# A minibinder interface with SsrA-binding protein

The starting design was a 63-residue, three-helix minibinder directed at bacterial SsrA-binding protein, which partners tmRNA in rescuing stalled ribosomes.

Target sequence: MIHKVIALNKLAKFDYSLLEVIEAGIVLTGFEVKSARLGGISIRESHVGEMQGSGELYLFNANFPEYIHATTMKQEPKRPRKLLLGRRQINKLLGQVHRKGFTIIPVQMYFNEKGIIKIEIALAQGKNVVDKRETIKLREWDREKHRVLKASS

Starting binder: QYNVAPVPRNIIDKLDENGLKKAIEFFDKVAKEKEKEGKPGVGQLFHLKSYAKHRLEIVKAQQ

Modelled complex:
Amino acid sequence: MIHKVIALNKLAKFDYSLLEVIEAGIVLTGFEVKSARLGGISIRESHVGEMQGSGELYLFNANFPEYIHATTMKQEPKRPRKLLLGRRQINKLLGQVHRKGFTIIPVQMYFNEKGIIKIEIALAQGKNVVDKRETIKLREWDREKHRVLKASS
Amino acid sequence: QYNVAPVPRNIIDKLDENGLKKAIEFFDKVAKEKEKEGKPGVGQLFHLKSYAKHRLEIVKAQQ
């Protein structure tokens, strides 16, 4: 049960059809837990995926603002954070995310009634989103860049 | 003048470091423009930006 919302991905239902919603744990440092209590956590520019070859799911590019009362310790606001869920759930999600048009997105992060931080993630399918012209430009730019790099070596 | 289509992850996977930096800037700029105009696709562009940033860290680590 959600006790207090920490962060909401307001764009999730706007841009995606949410097919399956799952609650997961998340591995946080003590300072990140303290930061979450103060607020300002951002997940709208984040994604969920596998750390290369790990077989585990991570939350990438979520921002936990530095906890200001810990000035002597290095903090990494956007570090990848491991998600905690069952092996069967992980295997199912990893198997489905490789299907065309499917992805895993964070929906919301919250304290549950026991005071534990949880994240709601979803298997999702994109709605009509990326401009075809923009896709073509990226491919053309990549080809030009490789040509230039070859000439300079 | 153009139709919206997803940018496949395999295109991003082939970019070198400088290409990834430019892709990140491109996704960020277009997402913010679309958000100001109330157009769809903002969340998916931010997802691609996040994926490209992750790819950039991988490419940097391979050097």

Binder helices 1 and 2 and their connecting loop lay against the target helix carrying E134, L138 and W141. Binder residues 41 to 43 hydrogen-bonded through their backbone to target D15, and helix 3 crossed target H47, F60 and T103. Binder E35 and K49 formed salt bridges with target R44 and E45, respectively.

All structures and binding effects described here came from computation rather than measurement. Each round mutated the incumbent, the best binder up to that point.

## Helix 2 and the surface around target W141

Round 1 introduced A23W, replacing an alanine that only grazed target L138. The resulting binder was predicted to perform like the incumbent and was set aside. The tryptophan packed against target E140, W141 and E144, but this partly charged surface apparently offered little reward for bulk.

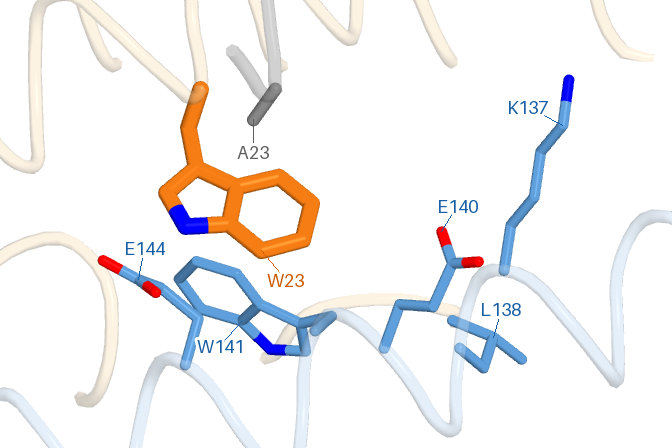
A23W beside target L138, E140, W141 and E144, with the old side chain gray, the new one orange and target residues blue. In every panel, a dashed line is a polar contact in that particular model; the description keeps to bonds found in a majority of the models.

Round 2 combined K22E+F26G, at residues resting on target W141 and E134, respectively. With the pair adopted, the target was expected to be held about as tightly, so the incumbent stayed. E22 had no steady contact, G26 merely brushed W141, and binder L15 lost its packing there. The contacts did not explain why these losses were tolerated.

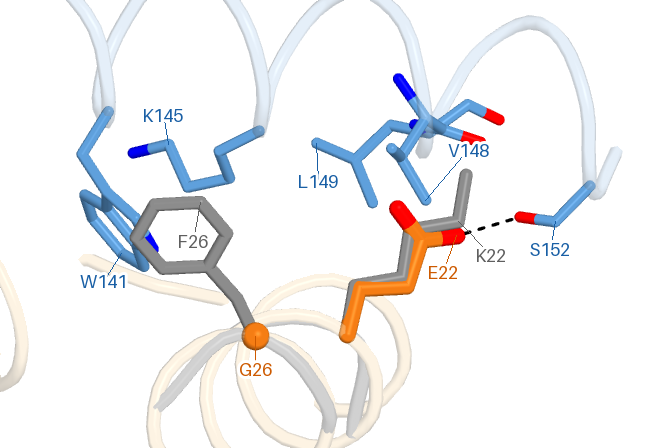
K22E+F26G near target W141 and K145, with the old binder superposed on the new pose.

Round 3 tested G19L, where the glycine had scarcely reached target W141. Predicted binding stayed level, and the glycine was retained. The leucine packed on target W141, E144 and K145, suggesting again that extra hydrophobic contact here was not enough.

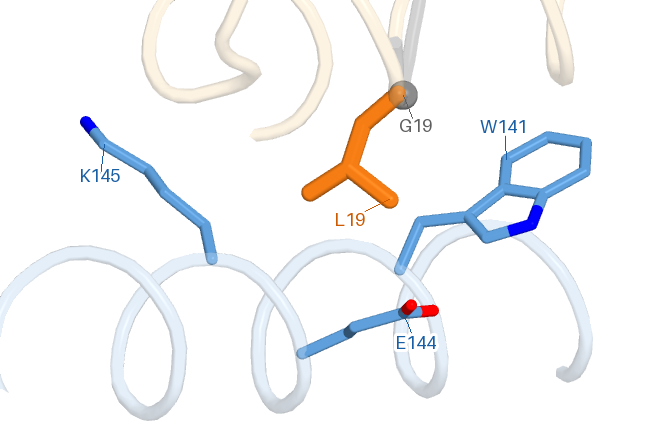
G19L with target W141, E144 and K145.

## The N-terminus and helix 1

Round 4 paired Y2D+V4F. The tyrosine had no stable partner, while the valine lay on target N128 and V129. The modelled complex was about equally stable, and neither mutation was kept. D2 also lacked a partner and F4 packed only on V129, so the larger ring seemed to add little.

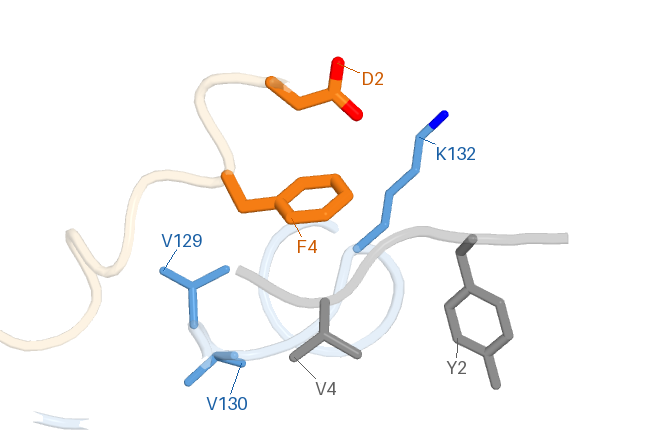
Y2D+V4F near target V129, V130 and K132, with the old binder superposed on the new pose.

Round 5 made R9K+I11T in helix 1. The arginine had skimmed target V97, F102 and T103, and the isoleucine had packed on target L138 and R139. This binder matched the incumbent in prediction and was not retained. K9 preserved the charge and faint contacts, while T11 only brushed target K145. Why the lost packing cost so little was unclear.

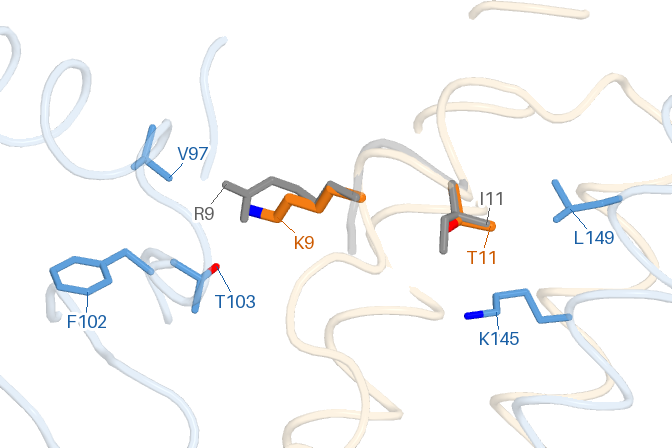
R9K+I11T with target V97, F102, T103 and K145, the old binder superposed on the new pose.

Round 6 applied V4I to the valine on target N128 and V129. The predicted grip on the target was essentially unchanged, and valine remained. The isoleucine lightly touched target residues 128 to 130. Together with round 4, this suggested a position tolerant of different hydrophobic shapes.

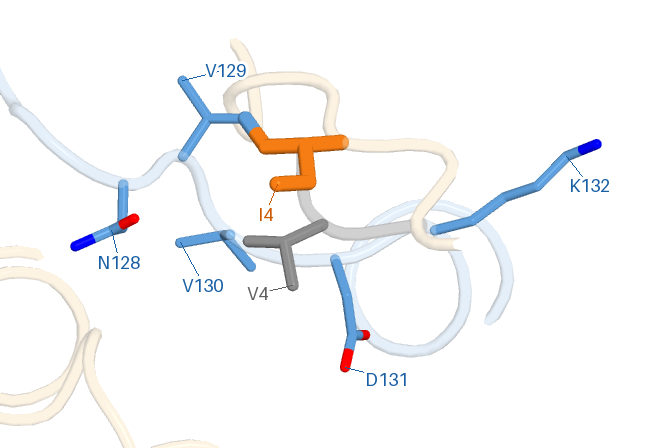
V4I beside target N128, V129 and V130.

## Helices 2 and 3 and the loops

Round 7 joined K22D+I58N. The lysine had packed on target W141, and the isoleucine had grazed target Q52. Computed binding held steady, leaving the incumbent in place. Both replacements touched those partners only faintly, while binder F27 gained packing on W141 and binder E33 a salt bridge with target R133, possibly in compensation.

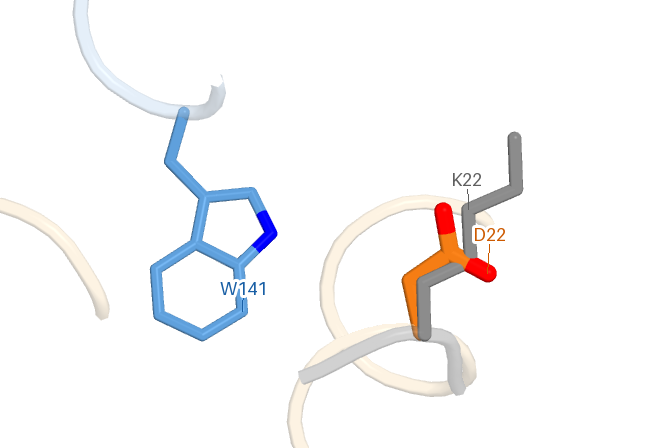
K22D beside target W141.

Round 8 introduced F46L in helix 3, where the phenylalanine contacted target L11, R44 and E45. The complex was predicted to be more stable, and this binder became the incumbent. The leucine kept R44 and E45 but gave up L11. Hydrogen bonding to target N61 passed from binder K53 to binder S50, so the smaller side chain may have let the helix settle more favorably.

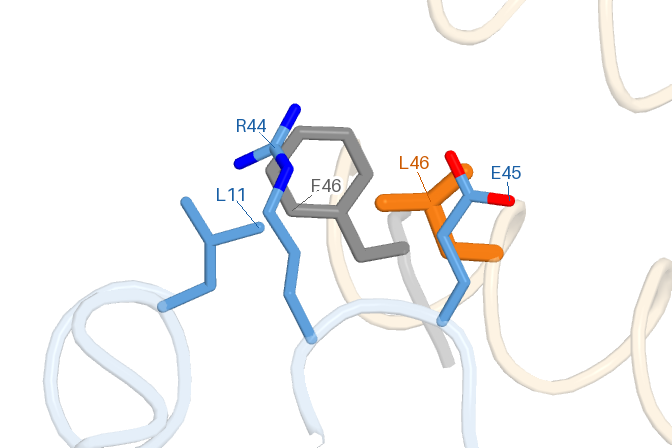
F46L with target L11, R44 and E45.

Round 9 tested D16L+P40Y in the loops. The aspartate had no lasting contact, and the proline lightly touched target F14 and D15. The variant underperformed the incumbent in prediction and was discarded. L16 reached target V148 and Y40 packed on target F14 and V129, but the pose shifted, and binder R9 lost a hydrogen bond to target T103. Added bulk or the loss of proline's rigidity may have disturbed the fit.

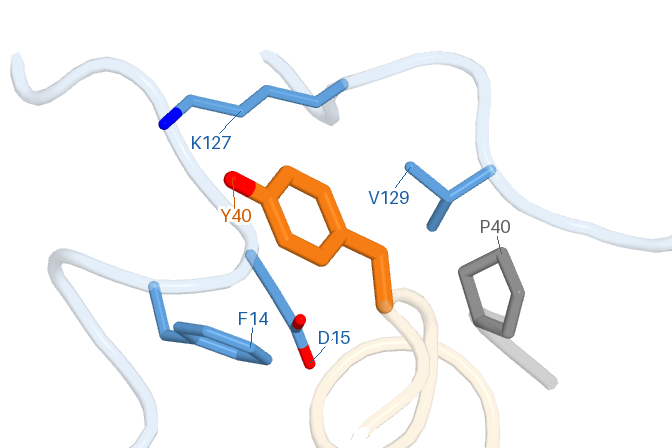
P40Y with target F14, D15, K127 and V129.

Round 10 combined G19S+L45S, at positions without steady target contacts in the incumbent. The target was expected to be held more tightly, and both mutations were carried forward. S19 packed on target W141, S45 hydrogen-bonded to target E134, and binder F26 and F27 gained packing on target R133 and E134, respectively. A hydroxyl plausibly suited the carboxylate better than leucine, and serine may have steadied helix 2 relative to glycine, but their contributions were not separated.

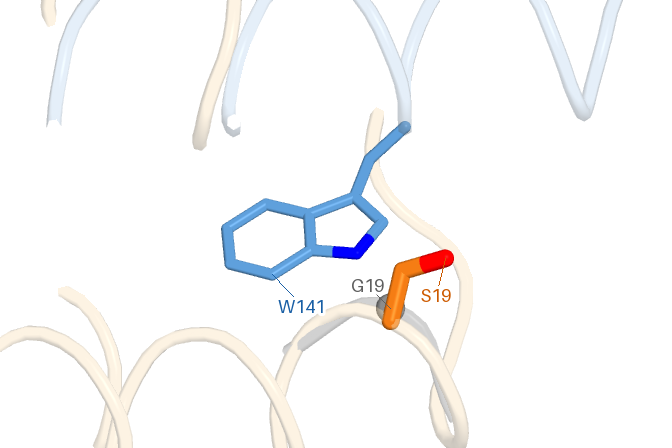
G19S beside target W141, with the old binder superposed on the new pose.

## Helix 1 and neighboring positions

Round 11 made N3S, at an asparagine with no consistent target contact. Predicted binding remained level, and the mutation was dropped. The serine only grazed target residues 128 to 130, as might be expected of a peripheral position.

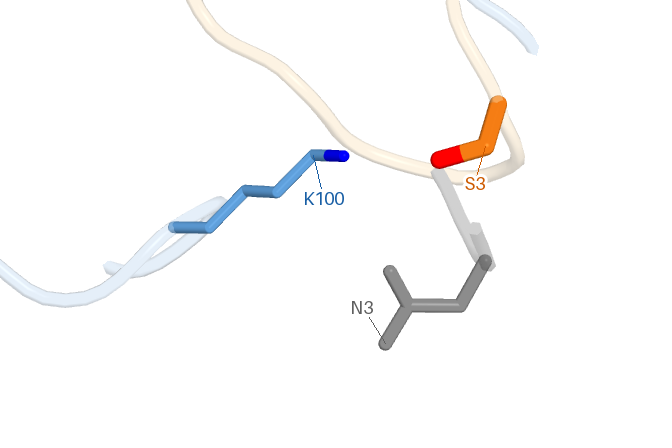
N3S and target K100, with the old binder superposed on the new pose.

Round 12 paired V7I+E33K. The valine had no steady contact in this incumbent, and the glutamate formed a salt bridge with target R133. The modelled complex was less stable, so the pair was rejected. I7 found no partner, K33 placed a positive charge near R133, and binder K34 lost its packing on target D131. Repulsion was the likelier cause, although E33K was not tested alone.

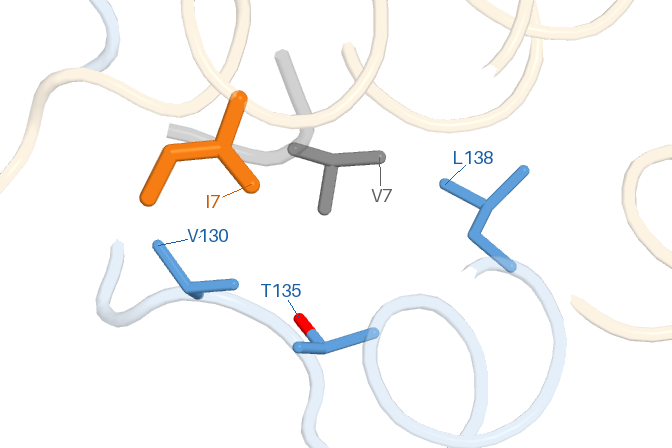
V7I near target V130, T135 and L138.

Round 13 tested P8K+L15F. The proline lacked a steady partner, and the leucine rested on target W141. This binder was predicted to perform on a par with the incumbent, which stayed. K8 formed a salt bridge with target E134, and F15 spread over target L138, W141 and D142. Binder S19 lost its W141 packing, among other losses that may have offset these gains.

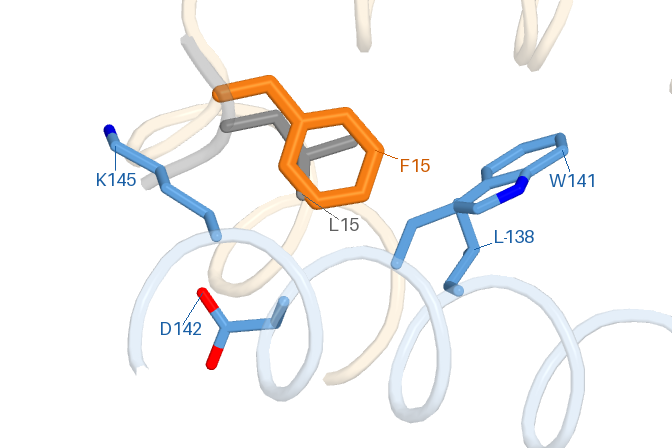
L15F with target L138, W141, D142 and K145.

Round 14 combined P6E+P8K, replacing prolines that made no steady target contact. A tighter hold on the target was predicted, and this binder became the incumbent. E6 formed a salt bridge with target K100, while K8 now hydrogen-bonded to target T103. Binder Y2 gained a backbone hydrogen bond with target V130 and contacts with target T135 and R139. Charge pairing and a rearranged N-terminus probably helped, though round 13 cautioned against crediting P8K alone.

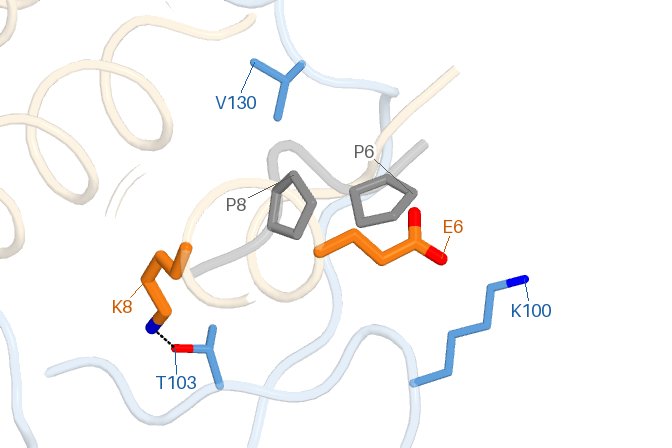
P6E+P8K with target K100, T103 and V130.

## Contacts around target E134

Round 15 introduced L15F+F27H. The leucine had packed on target W141 and D142, and the phenylalanine on target E134 and L138. Computed binding was about the same, and neither mutation was adopted. F15 made no steady contact this time. H27 gave up L138 but hydrogen-bonded to E134, perhaps an even trade of nonpolar for polar contact.

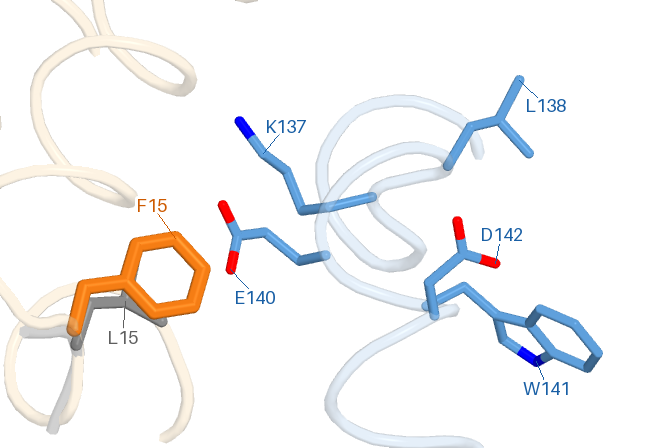
L15F near target L138, W141 and D142.

Round 16 applied S45Y to the serine hydrogen-bonded to target E134. The predicted complex was similarly stable, and serine was kept. The tyrosine preserved that bond and packed on target V130, while binder E33 and K34 lost salt bridges to target R133 and E134, respectively. Either hydroxyl apparently served, with no net benefit from the ring.

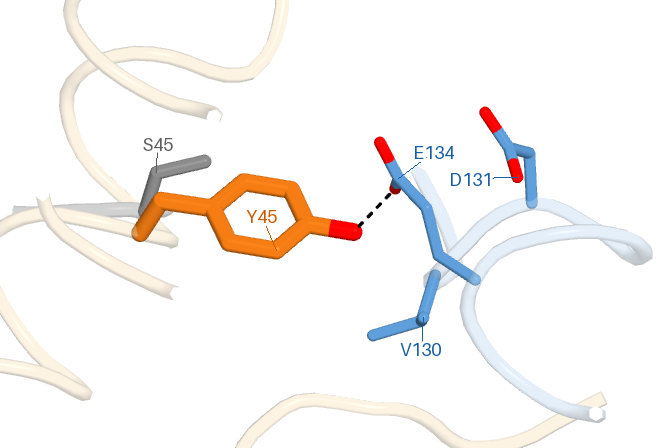
S45Y with target V130, D131 and E134.

## The interface as a whole

The best design was the round 14 binder, carrying P6E+P8K+G19S+L45S+F46L. It was predicted to bind far better than the starting design, with a confidently modelled interface.

Final binder: QYNVAEVKRNIIDKLDENSLKKAIEFFDKVAKEKEKEGKPGVGQSLHLKSYAKHRLEIVKAQQ

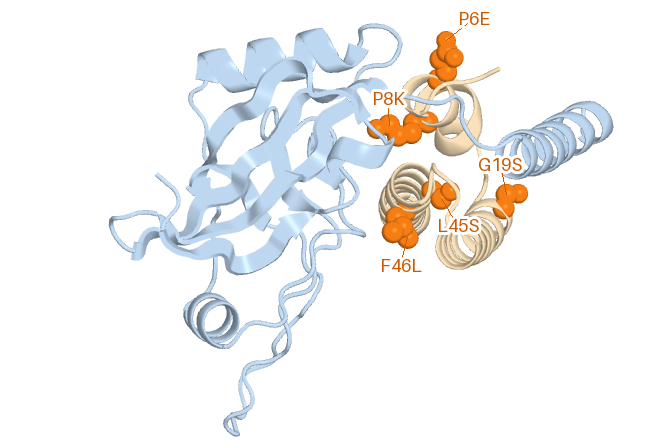
The final complex, with the target pale blue, the binder pale orange and side chains differing from the start shown as orange spheres.

The predictions favored a largely nonpolar face bordered by matched polar groups. Binder I11, I12, L15, F26 and F27 covered target L138 and W141, although several of these tolerated substitution. The backbone of binder residues 41 to 44 engaged target D15, while binder H47, S50 and H54 lay across target H47.

At binder position 46, leucine was preferred to phenylalanine against target R44 and E45. The favored combinations placed a hydroxyl at position 45 for target E134, serine at 19 beside target W141, glutamate at 6 opposite target K100, and lysine at 8 near target T103. Binder E33, E35 and K49 complemented target R133, R44 and E45, respectively.

Larger hydrophobic residues at binder positions 4, 15, 19 and 23 brought no predicted gain. The changes to avoid, each inferred from a paired mutation, were a positive charge facing target R133 and bulky loop substitutions that shifted the pose.